Antibody Fv designs against a bacterial DUF2442 domain-containing protein

Target, whose residues carry no prefix: MIPATINITAAEQVGDYALRLSFDDGTVQTVDFKPFLSLSRHPAIRAYLEPERFAGFSIEYGELVWGDYDLCFPIADLYRNRLMSDTELEAAA

Starting Fv, with heavy (H:) and light (L:) chains each numbered sequentially: VH: EVQLVQSGAEVKKPGASVKVSCKASGYTFTIYPIHWVRQAPGQGLEWIGYIRALYDRITYRRKFQGRVTMTADTSTSTVYMELSSLRSEDTAVYYCARELRRGAGFAYWGQGTLVTVSS VL: DVQVTQSPSSLSASVGDRVTITCRSSQSNSNPNVIETFSWYLHKPGKAPQLLIYEASTRASGVPDRFSGSGSGTDFTLTISSLQPEDFATYYCQQSFGNIPTFGQGTKVEIK

Co-folded model of the target and the binder:
């Protein structure tokens, strides 16, 4: 069960599209965003495959955000390291 | 066009609570945070906190923690700021505000709501 | 908490004068993933604040060219190159985005 209030306290880019996220309960997740970005059919989301745009992430009061709030994720998905279902990943393969 | 329209002036006694509304229009309400800023007479601008309705993200300035509650009603595109245990120093004009875009100052402001706390 | 100190607290100037207002933040952003920026506002009695400058040096839409912003780190400056009668107001700086938004205490500009 995810804590009722959970915040991201730090983020570090550790790969081309991978971030190490630290949460305020001490949890650390290394999240790979490339499958999500590569499989999206939305040009505005796919724009974050550009390295400079992807590197433009920030933490906004405990939340991971890109651009003009146009790319962000439910914190539960980041905390569990589950941005995509297994079905979505297999369909793309 | 982005517009923020606030509720009318309030007069309260010390120890009471006040709830100010801010109705947003002209954009996708849940995506951008709404900030609350106040100005007491003869004083500068003071940030109170923010609410972002998408994923219910809320942050309060530490000074107001425990006395302020912010809520959002997505069906009416309205945020509310409730301040409890009012004191005379809480007399101020309260503004809601929205950023121009992420990281770019507050471009959109409500008209302000005067809250007067007097015995 | 971050403190933002604005100088001067008030000034008097004539139409056509060059006016400079400075702000200093008590700290700069130490988190590389948090974008720090400065904004400047004009505030007149009975009206909501008006955004003049964001991201330290970018003028907001509709703001005249006489307003310019500069600075980095902890020291920021607003310049009005040729003061006009409508520029009588109180000016606020703000450290924003990634830190708790914090306003300076204000600078009242009075026209002689």
């Amino acid at each position: 069960m995810i804590p009722a209030t959970i915040n991201i306290t730090a983020a570090e880019q550790v790969g081309d599209y991978a971030l190490r996220l630290s949460f305020d309960d001490g949890t650390v997740q290394t999240v790979d965003f490339k499958p999500f970005l590569s499989l999206s059919r939305h040009p505005a989301i796919r724009a974050y495959l550009e390295p400079e745009r992807f590197a433009g992430f920030s933490i906004e009061y405990g939340e991971l955000v890109w651009g003009d709030y146009d790319l962000c994720f439910p914190i539960a998905d980041l905390y569990r390291n589950r941005l995509m279902s297994d079905t979505e990943l297999e369909a793309a393969a | 066009e982005v517009q923020l329209v606030q509720s009318g002036a309030e007069v309260k006694k010390p120890g009471a609570s006040v709830k100010v509304s801010c109705k947003a229009s002209g954009y996708t309400f849940t995506i951008y945070p709404i900030h609350w800023v106040r100005q007491a007479p003869g004083q500068g601008l003071e940030w109170i906190g923010y609410i972002r309705a998408l994923y219910d993200r809320i942050t309060y300035r530490r000074k107001f923690q425990g006395r302020v509650t912010m809520t959002a009603d997505t069906s009416t595109s309205t945020v509310y700021m409730e301040l409890s245990s009012l004191r005379s120093e809480d007399t101020a004009v309260y503004y809601c505000a929205r950023e121009l875009r992420r990281g770019a100052g507050f471009a959109y402001w409500g008209q302000g709501t005067l809250v007067t706390v007097s015995s | 908490d971050v403190q933002v100190t604005q100088s001067p607290s008030s000034l008097s100037a004539s139409v056509g004068d060059r006016v400079t207002i400075t702000c200093r933040s008590s700290q700069s952003n130490s988190n590389p993933n948090v974008i720090e920026t400065f904004s400047w506002y004009l505030h007149k009695p009975g009206k909501a604040p008006q955004l003049l400058i964001y991201e330290a040096s970018t003028r907001a839409s509709g703001v005249p060219d006489r307003f310019s912003g500069s600075g980095s780190g902890t020291d920021f400056t607003l310049t009005i190159s040729s003061l006009q009668p409508e520029d009588f107001a109180t000016y606020y700086c703000q450290q924003s985005f990634g830190n708790i938004p914090t306003f300076g205490q204000g600078t009242k500009v009075e026209i002689k």

Every structure and binding outcome here came from prediction, not measurement.

Design 1, H:R102K in CDR-H3, ranked better than the start and became the current lead. Lysine kept arginine's hydrogen bonds to S58, G67 and D68, gave up packing against W66, and now lay against E60. The shorter cation may have fitted better beside that acidic strand residue. Elsewhere, H:R52 gained packing with E63, and H:E99 lost its hydrogen bond to Y69.

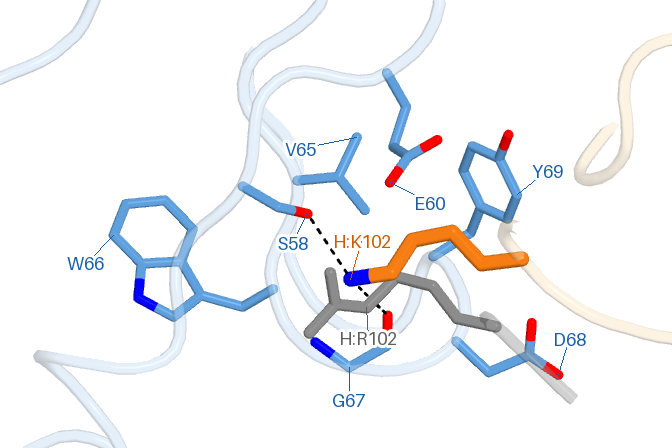
H:R102K near S58, E60, W66 and G67, with the old side chain gray, the new one orange and target residues blue. Each close-up shows one of several predicted models, with close polar atoms joined by dashes; only those that persist from model to model count as bonds in the text.

Design 2 added H:I31Y/H:K102H and ranked far worse than the current lead. H:I31 in CDR-H1 had rested on Y69, while H:K102 had bonded to S58, G67 and D68. The variant could not be placed reliably. Histidine probably lacked lysine's reach and charge, but the bulkier tyrosine could also have been responsible.

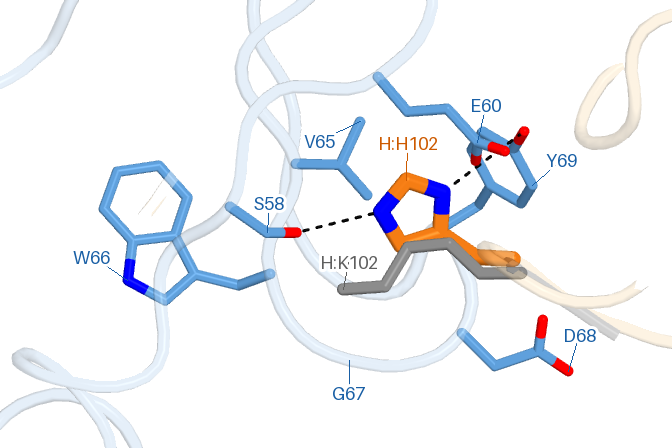
H:K102H with S58, E60, G67 and Y69.

H:Y55V/L:P101H, design 3, was computed to be strongly unfavorable. The CDR-H2 tyrosine had covered the target loop at C72, F73 and P74, and the CDR-L3 proline had sat against Y61. Lost ring packing or crowding near Y61 was plausible, though no dependable structure emerged to show either.

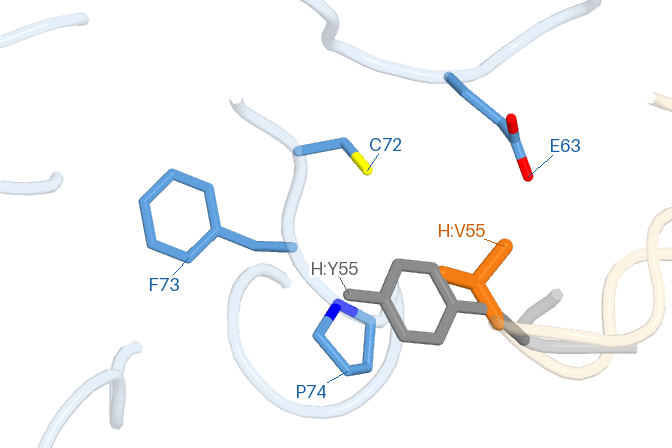
H:Y55V beside C72, F73 and P74.

With H:R52F/H:E99Y, design 4 ranked far worse. H:R52 in CDR-H2 had formed a salt bridge with E63, and H:E99 in CDR-H3 had hydrogen-bonded to Y61. The new binding geometry was uncertain. Phenylalanine could not supply the salt bridge, but that cost was inseparable from the effect of the second aromatic replacement.

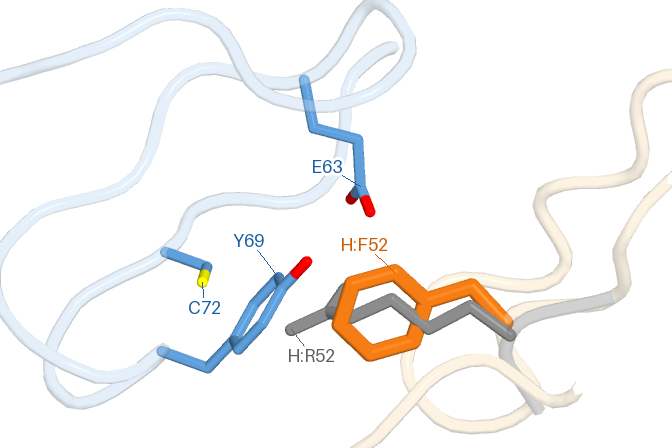
H:R52F laid onto the earlier design's pose, with E63, Y69 and C72.

Design 5 made the single CDR-H2 change H:R57Q, which was computed to be highly unfavorable. Arginine had hydrogen-bonded to N7 and the I6 backbone while lying against E63. With glutamine, the complex had no trustworthy arrangement. Since glutamine can also donate hydrogen bonds, length or positive charge near E63 seemed to matter.

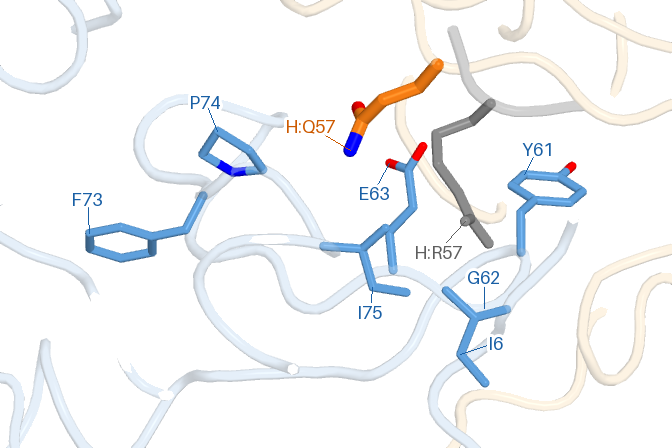
H:R57Q among I6, Y61, E63 and I75.

Design 6, H:Y50W/L:N99E, ranked worse. In CDR-H2, tryptophan stayed against Y61 and reached E63, but lost the tyrosine's hydrogen bond to the Y61 backbone. The CDR-L3 residue only grazed Y61 before and after. The missing bond, or extra negative charge near an acidic surface, may have outweighed new contacts from H:R57 to I75 and H:E99 to Y69.

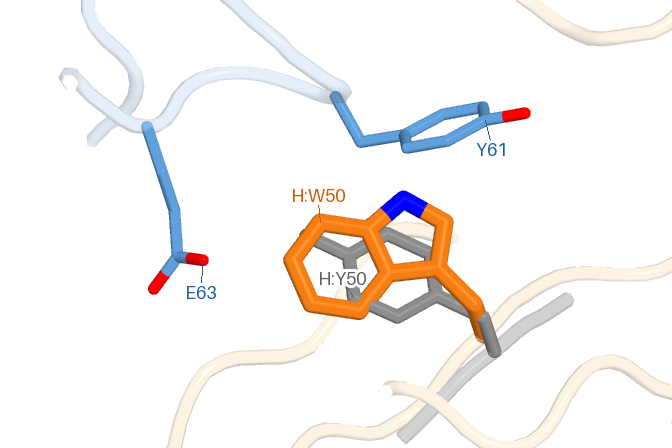
H:Y50W next to Y61 and E63.

The pair H:Y55N/H:G103N left design 7 ranked far worse. It removed the ring lying on C72, F73 and P74, and added a side chain where a CDR-H3 glycine had skimmed E60. No reliable model of the complex resulted, so lost packing and a crowded or strained loop both remained possible causes.

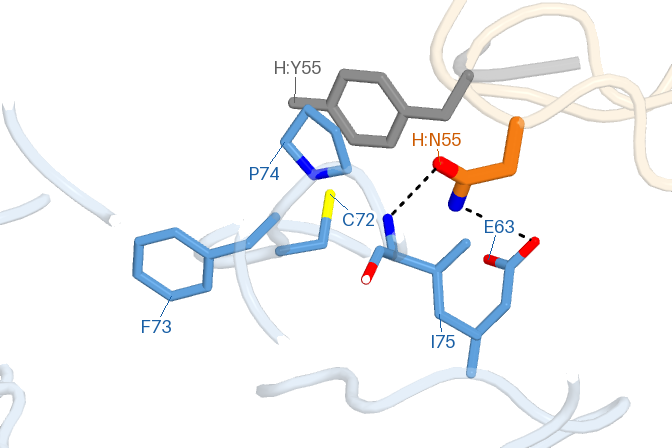
H:Y55N with C72, F73, P74 and I75.

Design 8 combined H:R57K/L:N33K, was computed to be favorable, and became the current lead. H:K57 retained the positive charge, the N7 bond and the E63 contact, trading the I6 bond for packing on I75. In CDR-L1, L:K33 preserved the backbone pairing with I59 and added hydrogen bonds to the backbones of A55 and F57, whose carbonyls suit a lysine donor. L:I35 also gained a backbone bond to I59. Firmer attachment along this strand may have helped, although neither change was tested alone.

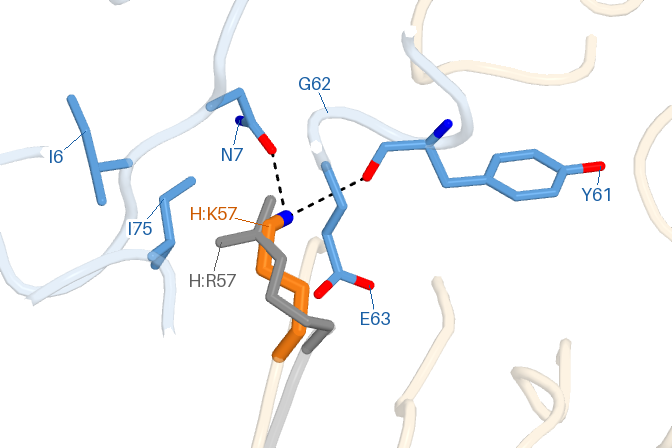
H:R57K among I6, N7, E63 and I75.

Design 9, H:L54I/H:E99R, ranked far worse than the new lead. H:L54 in CDR-H2 had hardly met C72, whereas H:E99 had bonded to Y61 despite sitting near the like-charged E60. Arginine could in principle have paired with E60, yet the Fv found no convincing placement. A disrupted Y61 contact was one possible cause, and isoleucine's branching near the backbone another.

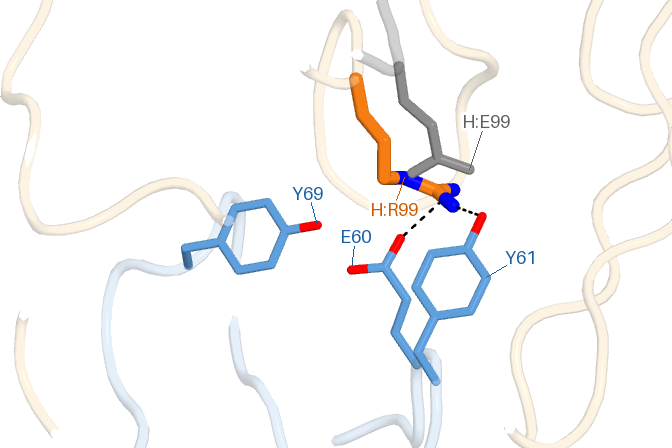
H:E99R with E60, Y61 and Y69.

H:Y55V alone, in design 10, was computed to be unfavorable. Valine still touched C72, F73 and P74, but presumably covered them less fully than a ring. H:I31 also lost its packing on Y69, despite gains elsewhere. The milder drop than in design 3 suggested that L:P101H had contributed there, although the parent designs differed.

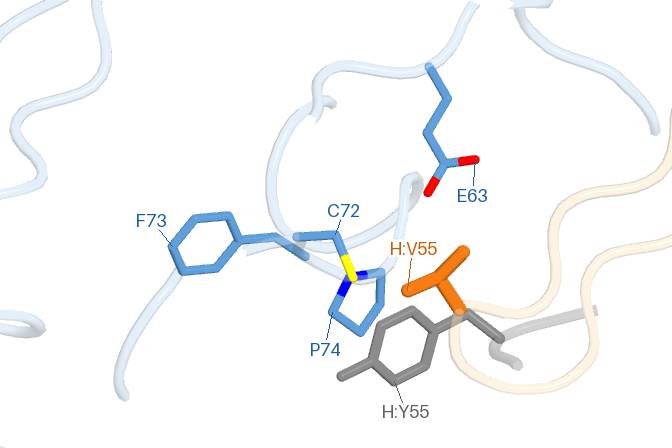
H:Y55V with E63, C72, F73 and P74.

Design 11 introduced H:K57R/L:P101D and ranked better, taking over as the current lead. The restored arginine regained the I6 backbone bond and left I75. Aspartate kept proline's packing against Y61 and added a hydrogen bond, a natural pairing for a carboxylate and a tyrosine. Meanwhile H:E99 let go of Y61, H:Y55 bonded to the C72 backbone, and L:N31 met A10. The new Y61 bond plausibly helped, but its share was not isolated.

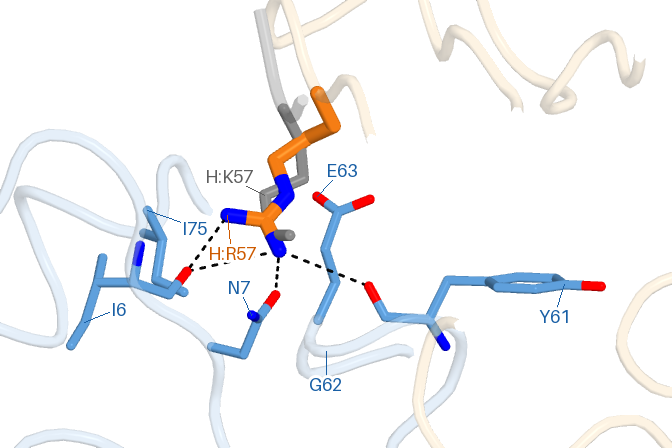
H:K57R near I6, N7, E63 and I75.

Design 12, H:Y55F, ranked about level with the current lead and was not kept. Phenylalanine lost the hydrogen bond to the C72 backbone but still lay across C72, F73 and P74. Set beside the valine result, this implied that the ring mattered more than its hydroxyl.

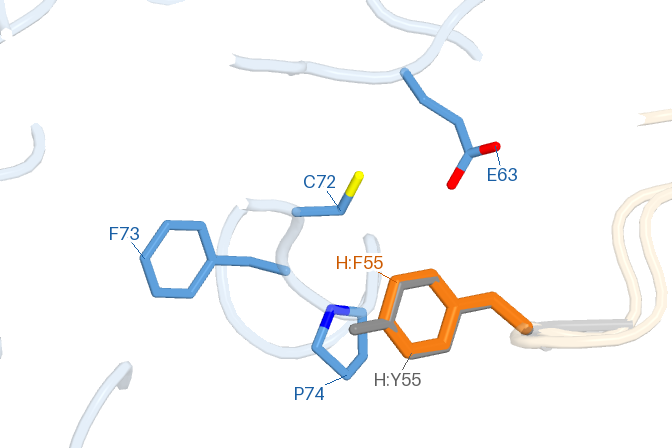
H:Y55F beside C72, F73 and P74.

In design 13, H:I31K/L:N31D was computed to be roughly neutral, so the current lead stood. Lysine stayed on Y69 and added a salt bridge to D70 and a bond to the D68 backbone. In CDR-L1, aspartate touched A10 as asparagine had. However, H:R52 lost packing on E63 and Y69, and H:Y55 lost its C72 bond, so gains and losses may have cancelled.

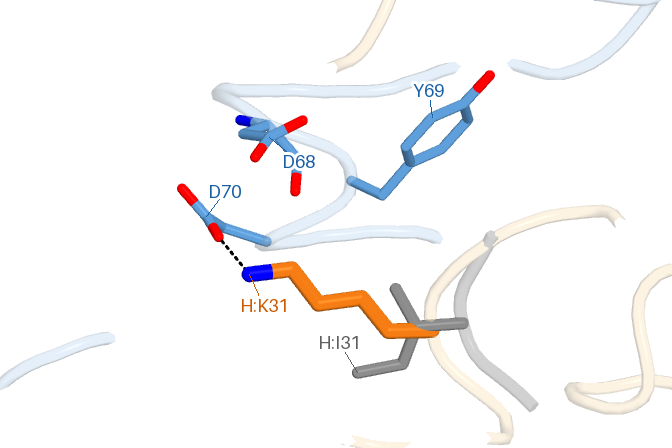
H:I31K with D68, Y69 and D70.

Design 14 carried H:Y32R/H:F106Y/L:S96E, ranked better, and became the current lead. In CDR-H1, arginine formed a salt bridge with the loop residue D68, replacing tyrosine's hydrogen bond to it and packing on D68 and Y69. H:F106 in CDR-H3 had only brushed Y61, and its replacement made no lasting target contact. In CDR-L3, L:E96 packed against Y61, which serine had scarcely reached, though it brought negative charge near E60. Y61 also gained packing from H:P33 and hydrogen bonds from H:H35 and H:E99. Either the salt bridge or the fuller enclosure of Y61 could have explained the gain.

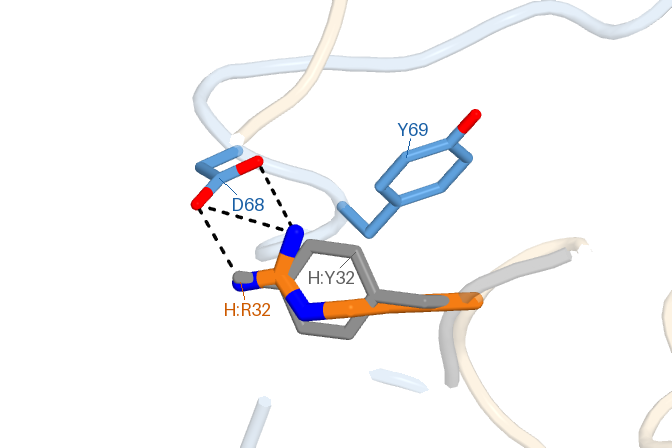
H:Y32R next to D68 and Y69.

Design 15 applied H:Y55F to this lead, ranked about the same, and was not carried forward. The ring held its contacts with C72, F73 and P74 and also touched A92. Again the hydroxyl appeared dispensable.

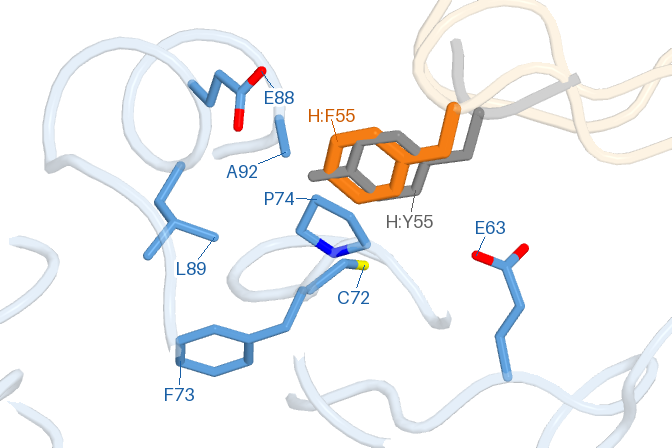
H:Y55F with C72, F73, P74 and A92.

The best overall was design 14, which ranked far better than the start and had a confidently predicted interface. It retained H:Y32R/H:R102K/H:F106Y/L:N33K/L:S96E/L:P101D.

Final Fv: VH: EVQLVQSGAEVKKPGASVKVSCKASGYTFTIRPIHWVRQAPGQGLEWIGYIRALYDRITYRRKFQGRVTMTADTSTSTVYMELSSLRSEDTAVYYCARELRKGAGYAYWGQGTLVTVSS VL: DVQVTQSPSSLSASVGDRVTITCRSSQSNSNPKVIETFSWYLHKPGKAPQLLIYEASTRASGVPDRFSGSGSGTDFTLTISSLQPEDFATYYCQQEFGNIDTFGQGTKVEIK

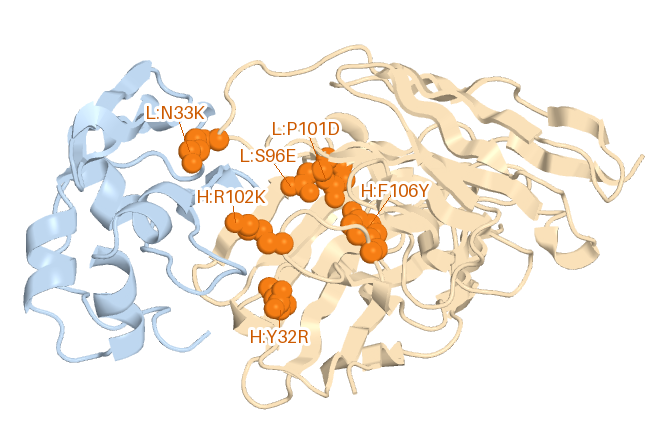
The whole final complex, with the target pale blue, the binder pale orange and side chains that differ from the start as orange spheres.

Overall, the predictions favored long positive side chains facing the target's acids: H:R32 at D68, H:R52 at E63, H:K102 beside E60, and H:R57 or H:K57 between N7 and E63. They favored an aromatic ring, H:Y55 or H:F55, over C72 to P74, and backbone pairing with I59 through L:K33 and L:I35. Around Y61, the best model combined packing from L:E96 with hydrogen bonds from H:H35, H:Y50, H:E99 and L:D101. Only the preferences at H:55, H:57 and H:102 rested on single changes.

The predictions disfavored a shorter, neutral residue at H:57 and a small one at H:55. Less certainly, because these came in pairs, they argued against replacing H:R52 or H:E99, against tryptophan at H:50, and against histidine at H:102 or L:101.